The target is an ATP-binding protein from Actinomycetes, possibly just one domain of it.

Target sequence: MTPQAAQAAVDSACRRLRLPTVRAVIDEAVKVAEREQLTSHGFLAELLLAECDDRDRRSTLRRVAAAGFPRQKWLGDFDF

Starting nanobody, numbered sequentially along the chain: QVQLVETGGGLVQAGGSLRLSCATSGFPVIFYAMGWYRQAPGKERELVASIAATGSTEYADSVKGRFTISRDNAKNTISLEMNSLKPDDTAVYYCNIISNVRGYGGNWGQGTQVTVSS

Structure prediction before any mutation:
Amino acid sequence: MTPQAAQAAVDSACRRLRLPTVRAVIDEAVKVAEREQLTSHGFLAELLLAECDDRDRRSTLRRVAAAGFPRQKWLGDFDF
Amino acid sequence: QVQLVETGGGLVQAGGSLRLSCATSGFPVIFYAMGWYRQAPGKERELVASIAATGSTEYADSVKGRFTISRDNAKNTISLEMNSLKPDDTAVYYCNIISNVRGYGGNWGQGTQVTVSS
């Protein structure tokens, strides 16, 4: 697979798999991986964890806004 | 070893501006969501601004429109531009990674003091 074909395949796969964070950072991340001499597993792990973090960040902010209170305080309000 | 060094704090009058800088080392910042937190005496540390790896930003309502978070992945730095400062913004400011899954919690820098006088 050529470098151009690999780049296009990653972009297409990220769209299908809904990996917007990986898709946004991949081109710069490859340069960083070379400079920092990341292993293949290390590079893949960093990309996937970046996706996880961004998903969790959005989910956490949404839950706090929807609840209006800290979770433990909200649960205490429901105690019988 | 993950290290976070905050600079740019100081004493400023209300309505003034400051620019904070966070120098990171021990990790390539491009992979990380980052945030600025603050802690006033007797209060809990609170998140005031965040920036995703994508560059998407979020702000606490108390600072929205006045603060701007930015990242420079090539320099491994995160910045906070603070405008229209108020006495209530007085706190020690910290940067850190925002992650539930990476286990980097508890790795805080010394912070940088911001003091806003009336």

All structures and binding effects here are computed predictions, and none has been measured.

F31A, in the binder's CDR1, is predicted to diminish binding sharply. Phe31 lies against target Ala29, Leu38, Phe43, Glu46 and Leu47, a mostly hydrophobic patch, whereas the alanine variant cannot be placed reliably on the target. A methyl group probably leaves too much of that patch uncovered. The starting design remains the template, the best design so far and the one that receives the next edit.

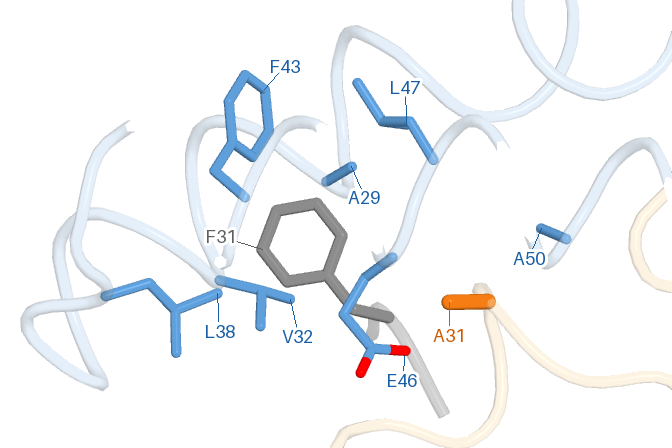
F31A is shown near target Leu38, Phe43 and Leu47, with the old side chain gray, the new one orange and target residues blue. Dashes in these pictures mark polar contacts in a single prediction; the discussion ignores those that don't recur across predictions.

With T54V in CDR2, predicted binding is essentially unchanged. Thr54 rests on target Thr21 and Ala24. Valine, similar in shape but without the hydroxyl, keeps only Thr21 and adds a backbone hydrogen bond to target Asp54. The binder shifts, and its Arg102 fits less closely against target Asp53. Gains and losses seem to cancel, and threonine stays.

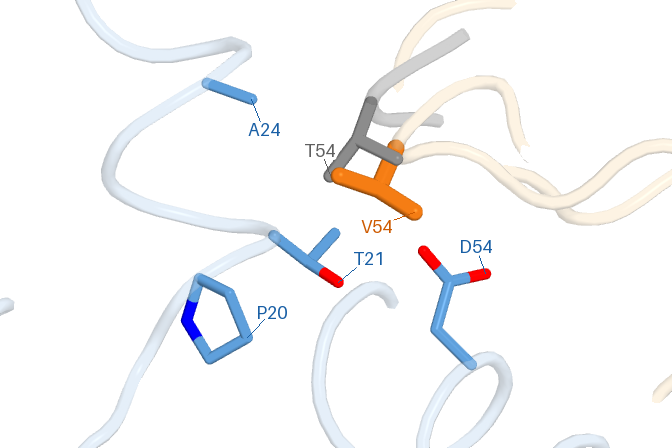
T54V is shown with target Thr21, Ala24 and Asp54.

F31H is predicted to destabilize the complex severely. No dependable binding orientation emerges to replace the one with Phe31 on the hydrophobic patch. Histidine is aromatic but smaller and more polar, so a ring alone appears insufficient. The edit is dropped.

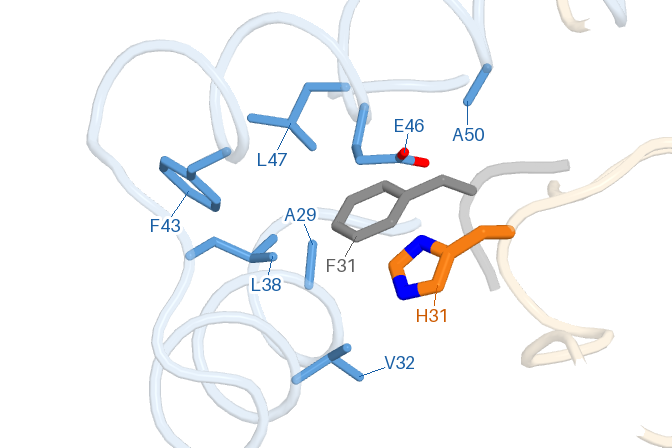
F31H is shown among target Ala29, Leu38, Phe43, Glu46 and Leu47.

The predicted effect of F31E is strongly negative, and the binder's placement is again uncertain. Glutamate would put a carboxylate among nonpolar side chains and next to target Glu46, which is likely costly on both counts. Phe31 stays.

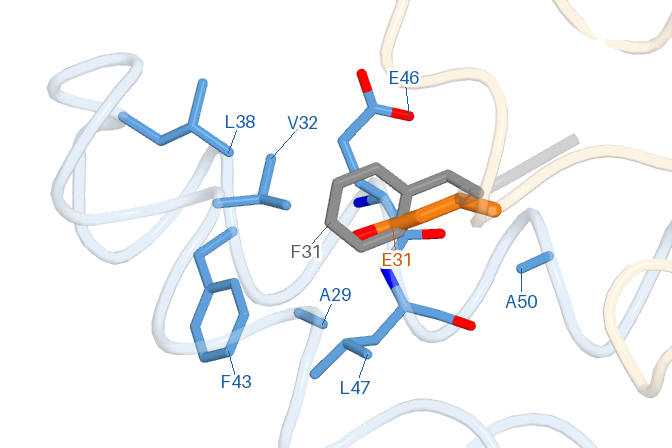
The F31E variant is laid onto the earlier design's pose, near target Leu38, Phe43 and Glu46.

S50D, in CDR2, is predicted to boost binding greatly. Ser50 touches and hydrogen-bonds to target Arg57, while aspartate forms salt bridges with both Arg57 and Arg71. The binder repositions, bringing its Glu58 against Arg71 too. Pairing a negative charge with these arginines plausibly explains the gain, and this variant becomes the template.

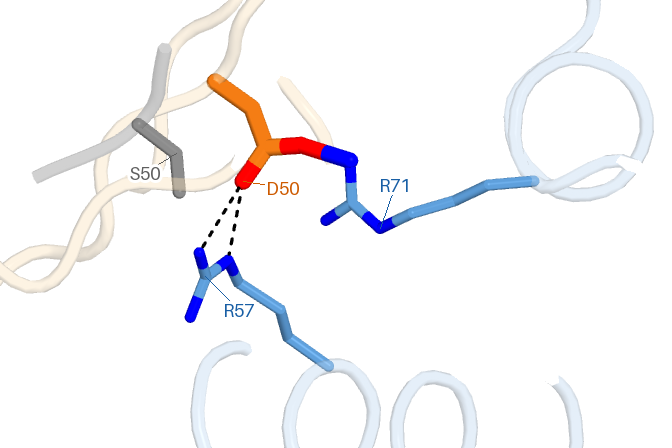
S50D is shown with target Arg57 and Arg71.

E58W, also in CDR2, makes no appreciable difference to the modelled interface. Tryptophan leans on target Leu61 and Arg71 just as glutamate does, suggesting that this contact needs neither the charge nor a large ring. The template keeps Glu58.

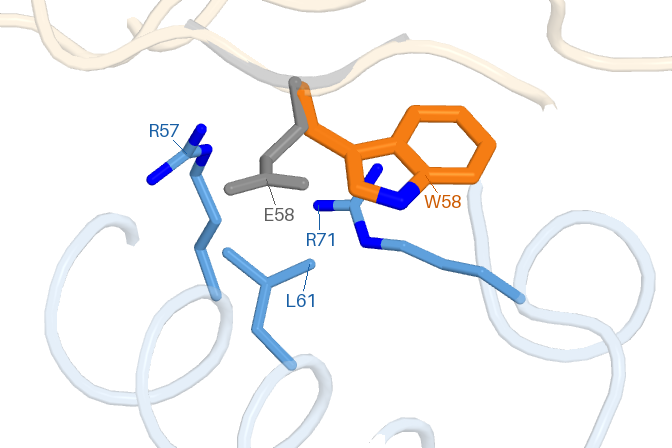
E58W is shown beside target Arg57, Leu61 and Arg71.

The D50Y variant is predicted to bind about as well as the template. Tyrosine gives up the salt bridges, instead lying against target Arg57 and hydrogen-bonding to it. The binder moves: its Glu58 leaves target Leu61 and Arg71 for a salt bridge with Arg57, and its Ala52 loses Arg57. In the framework, binder Leu47 reaches target Gly76 and binder Asn73 hydrogen-bonds to target Glu28. This rearrangement may make up for the missing charge, so aspartate is not the only option, though it is retained.

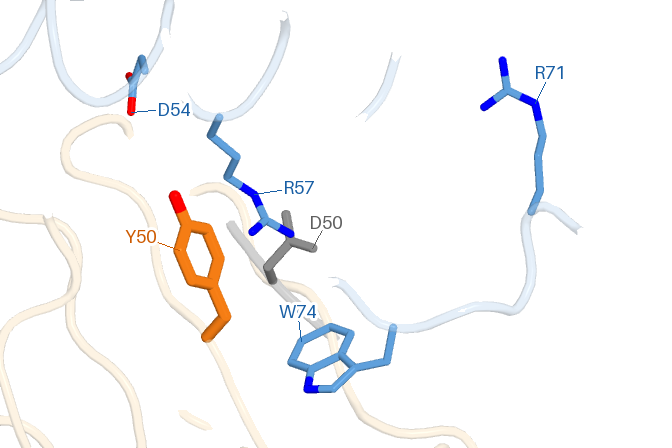
D50Y is shown with target Asp54, Arg57, Arg71 and Trp74.

With S56K in CDR2, the modelled interface deteriorates. Ser56 makes hydrogen bonds to target Arg57, including one through backbone, but lysine only grazes it. Binder Asp50 also loses its salt bridge to Arg71. A long, positive side chain is probably a poor neighbour for these arginines, and serine stays.

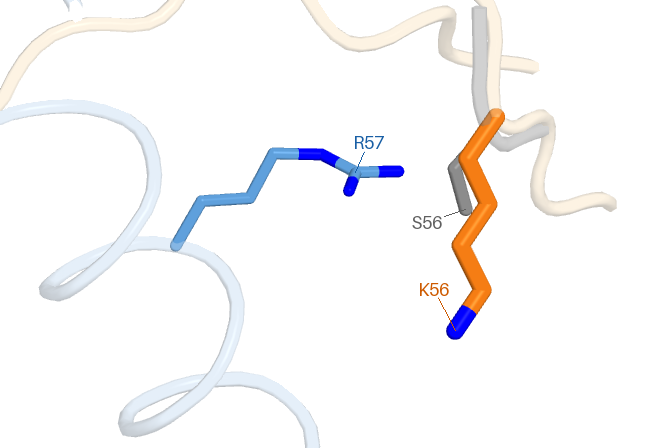
S56K is shown next to target Arg57.

Y104W, in CDR3, is neutral for predicted binding. Tyr104 only brushes target Phe78 and Phe80, and tryptophan finds no lasting contact at all. There seems to be little to lose at this edge of the interface, and the edit is not kept.

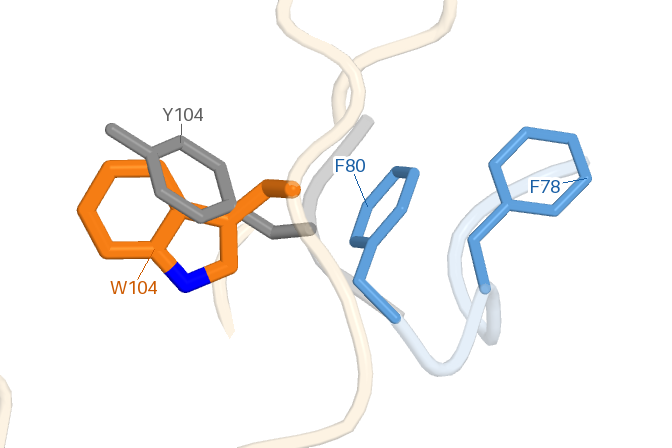
Y104W is shown near target Phe78 and Phe80.

A33T, in CDR1, is predicted to stabilize the complex. Ala33 has only faint contact with target Asp54, and threonine extends that light touch to Asp53 and Arg57. Binder Ile30 meanwhile loses target Val25. A small hydroxyl-bearing side chain may suit these charged surroundings, but the contacts do not clearly explain the gain. The template now carries S50D+A33T.

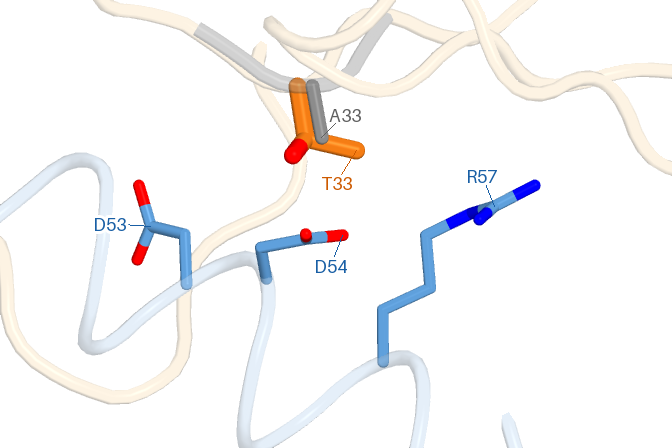
A33T is shown with target Asp53, Asp54 and Arg57.

The I98E variant, edited in CDR3, is predicted to bind worse. Ile98 sits at the fringe of target Asp53. Glutamate comes loosely near both Asp53 and Arg71 without forming a salt bridge, and binder Glu58 loses its contact with Arg71. An unpaired negative charge near Asp53 may be the problem, so isoleucine remains.

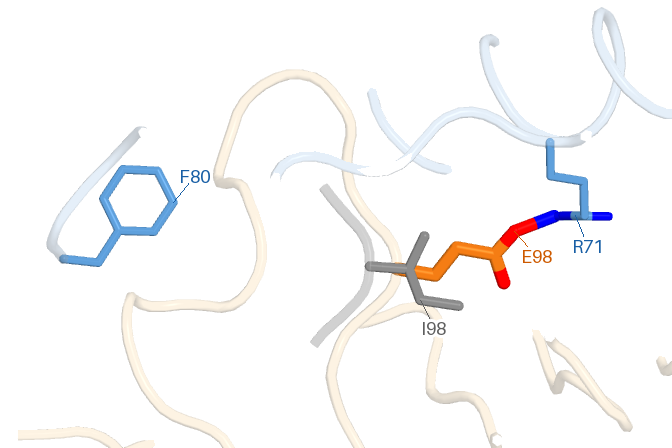
I98E is shown with target Arg71 and Phe80.

Tried on the current template, F31H is predicted to diminish binding heavily. Histidine holds on to target Ala29 and Glu46 but loses Leu38, Phe43 and Leu47, the large hydrophobic partners of phenylalanine. Its binder neighbours loosen too, Ile30 from Ala29 and Tyr32 from Glu46, although Arg102 settles closer against target Asp53. This supports the idea that position 31 needs nonpolar bulk, and the edit is discarded.

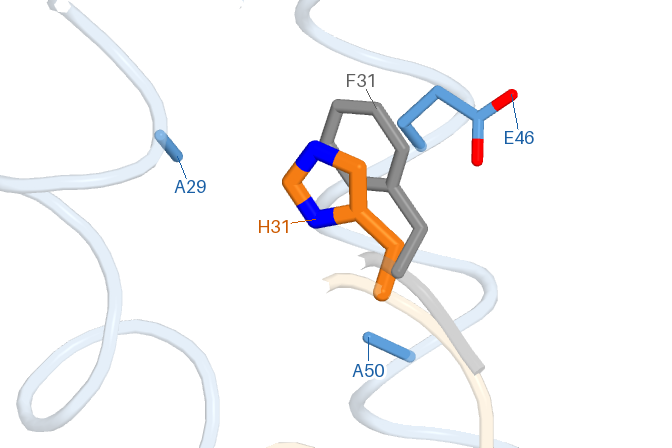
F31H is shown with target Ala29, Glu46 and Ala50, with the old binder laid onto the new pose.

The modelled interface improves with P28L in CDR1. Pro28 contacts target Val32, whereas leucine reaches Glu36 and Leu38. The gain comes even though binder Tyr32 loses its hydrogen bond and close contact with target Glu46, and binder Glu58 loses Arg71. Leucine probably extends the hydrophobic cover beside Phe31, though removing proline could also relax the loop. The template becomes S50D+A33T+P28L.

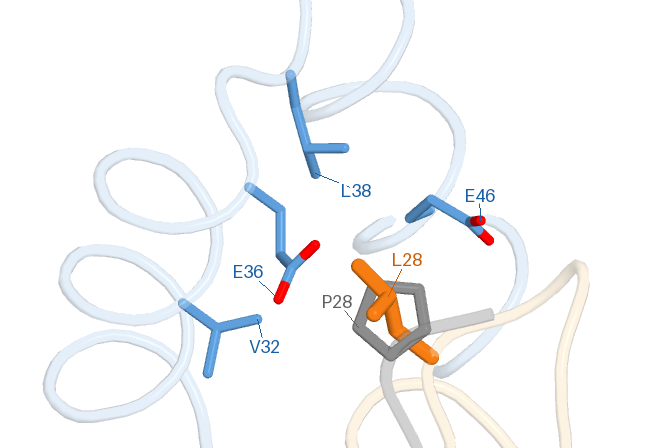
P28L is shown with target Val32, Glu36, Leu38 and Glu46.

T57W, in CDR2, leaves predicted binding where it was. Both threonine and tryptophan merely skim target Arg57, so the added bulk finds no new partner. Binder Ser56 loses its backbone hydrogen bond to that arginine at no evident cost. Thr57 is retained.

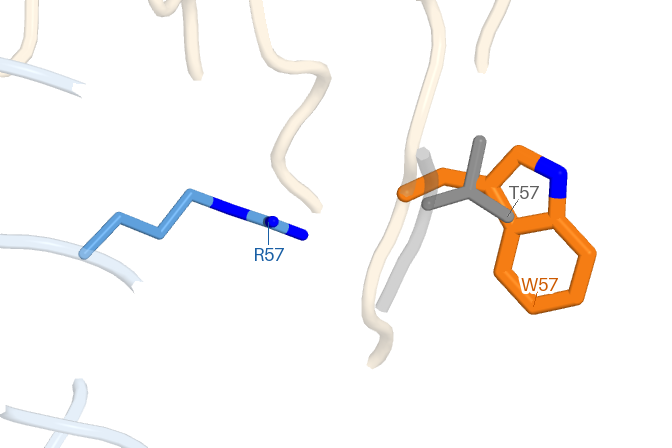
T57W is shown beside target Arg57.

E58W on this template has a negligible predicted effect. Glu58 now rests only on target Leu61, and tryptophan adds Arg71 back. Restoring that contact brings no benefit, which suggests it matters little, and glutamate stays.

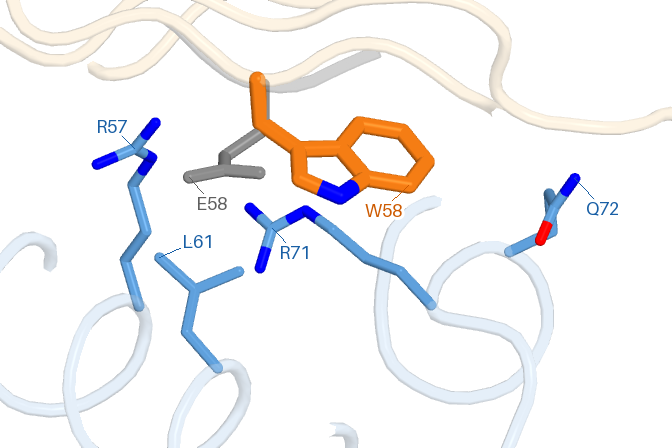
E58W is shown with target Arg57, Leu61, Arg71 and Gln72.

For N100I in CDR3, the modelled interface neither improves nor deteriorates. Asn100 hydrogen-bonds to target Asp56, while isoleucine nestles against Asp56 and Phe78. A polar contact seems to be traded for nonpolar ones of similar worth, and the template is unchanged.

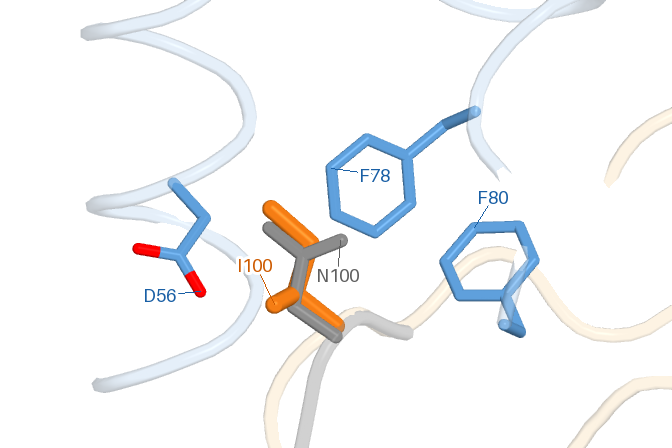
N100I is shown with target Asp56, Phe78 and Phe80.

A52V, in CDR2, is predicted to destabilize the complex. Ala52 sits against target Arg57, and valine touches Asp54 as well. Binder Thr33 and the backbone of binder Ala53 gain hydrogen bonds to Asp54, and binder Glu58 meets Arg57. However, binder Ser56 loses its backbone hydrogen bond to Arg57, and binder Asn100 its hydrogen bond to target Asp56. Similar losses are tolerated separately in T57W and N100I, so they are an incomplete explanation. The branched side chain may crowd this charged spot, and alanine stays.

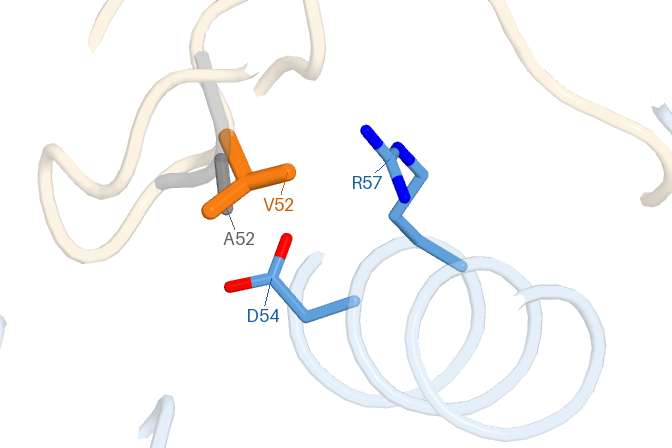
A52V is shown with target Asp54 and Arg57.

V101I, in CDR3, is predicted to bind much like the template. Valine contacts target Leu49, and isoleucine keeps that contact while reaching Cys52. The extra carbon fits but apparently adds little, so the edit is not carried forward.

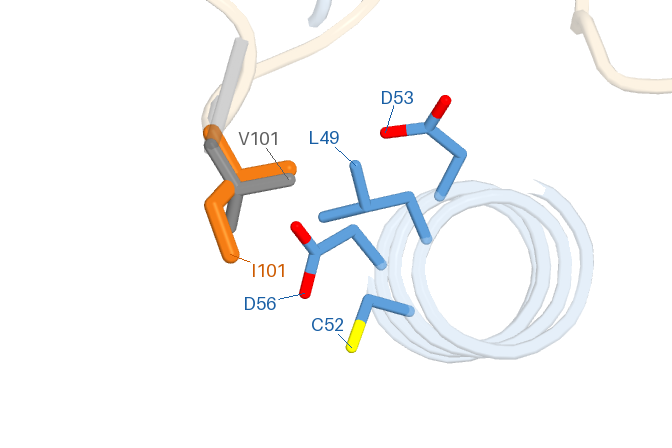
V101I is shown with target Leu49, Cys52, Asp53 and Asp56.

The best design overall is P28L+A33T+S50D, which is predicted to bind far better than the starting nanobody and has a confidently modelled interface.

Its sequence: QVQLVETGGGLVQAGGSLRLSCATSGFLVIFYTMGWYRQAPGKERELVADIAATGSTEYADSVKGRFTISRDNAKNTISLEMNSLKPDDTAVYYCNIISNVRGYGGNWGQGTQVTVSS

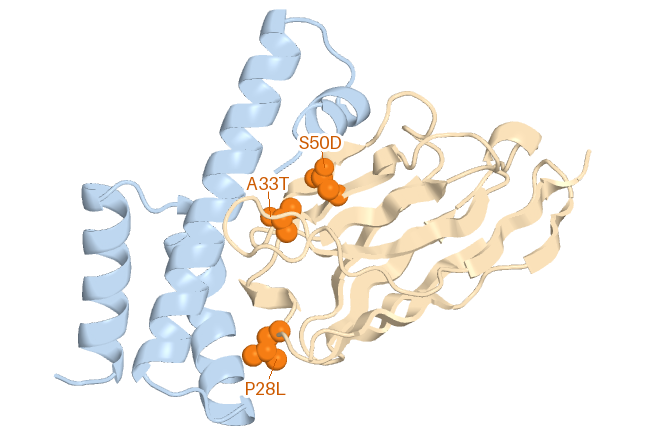
The whole final complex is shown with the target pale blue, the binder pale orange and the side chains that differ from the start as orange spheres.

On this largely helical target surface, the predictions favor hydrophobic side chains in CDR1. Binder Phe31 is the most sensitive position tested, covering target Ala29, Leu38, Phe43, Glu46 and Leu47. Beside it, leucine is preferred to proline at 28 and reaches target Glu36 and Leu38, while binder Ile30 lies on target Glu28, Ala29 and Val32.

Around target Arg57 and Arg71, the predictions favor aspartate at binder position 50, with tyrosine a comparable alternative in a shifted arrangement. Small side chains do best nearby: threonine at 33, alanine at 52 and a hydrogen-bonding serine at 56.

CDR3 meets the target's acidic residues, with binder Ser99 hydrogen-bonding to Asp53, Asn100 to Asp56, and Arg102 forming salt bridges with Glu46 and Asp53. Binder Ser99 and Arg102 are never edited, so their importance is inferred from contacts alone. Positions 54, 57, 58, 100, 101 and 104 tolerate the hydrophobic replacements tried but gain nothing from them.

The changes the predictions disfavor are a small, polar or charged residue at 31, lysine at 56, glutamate at 98 and the added bulk of valine at 52.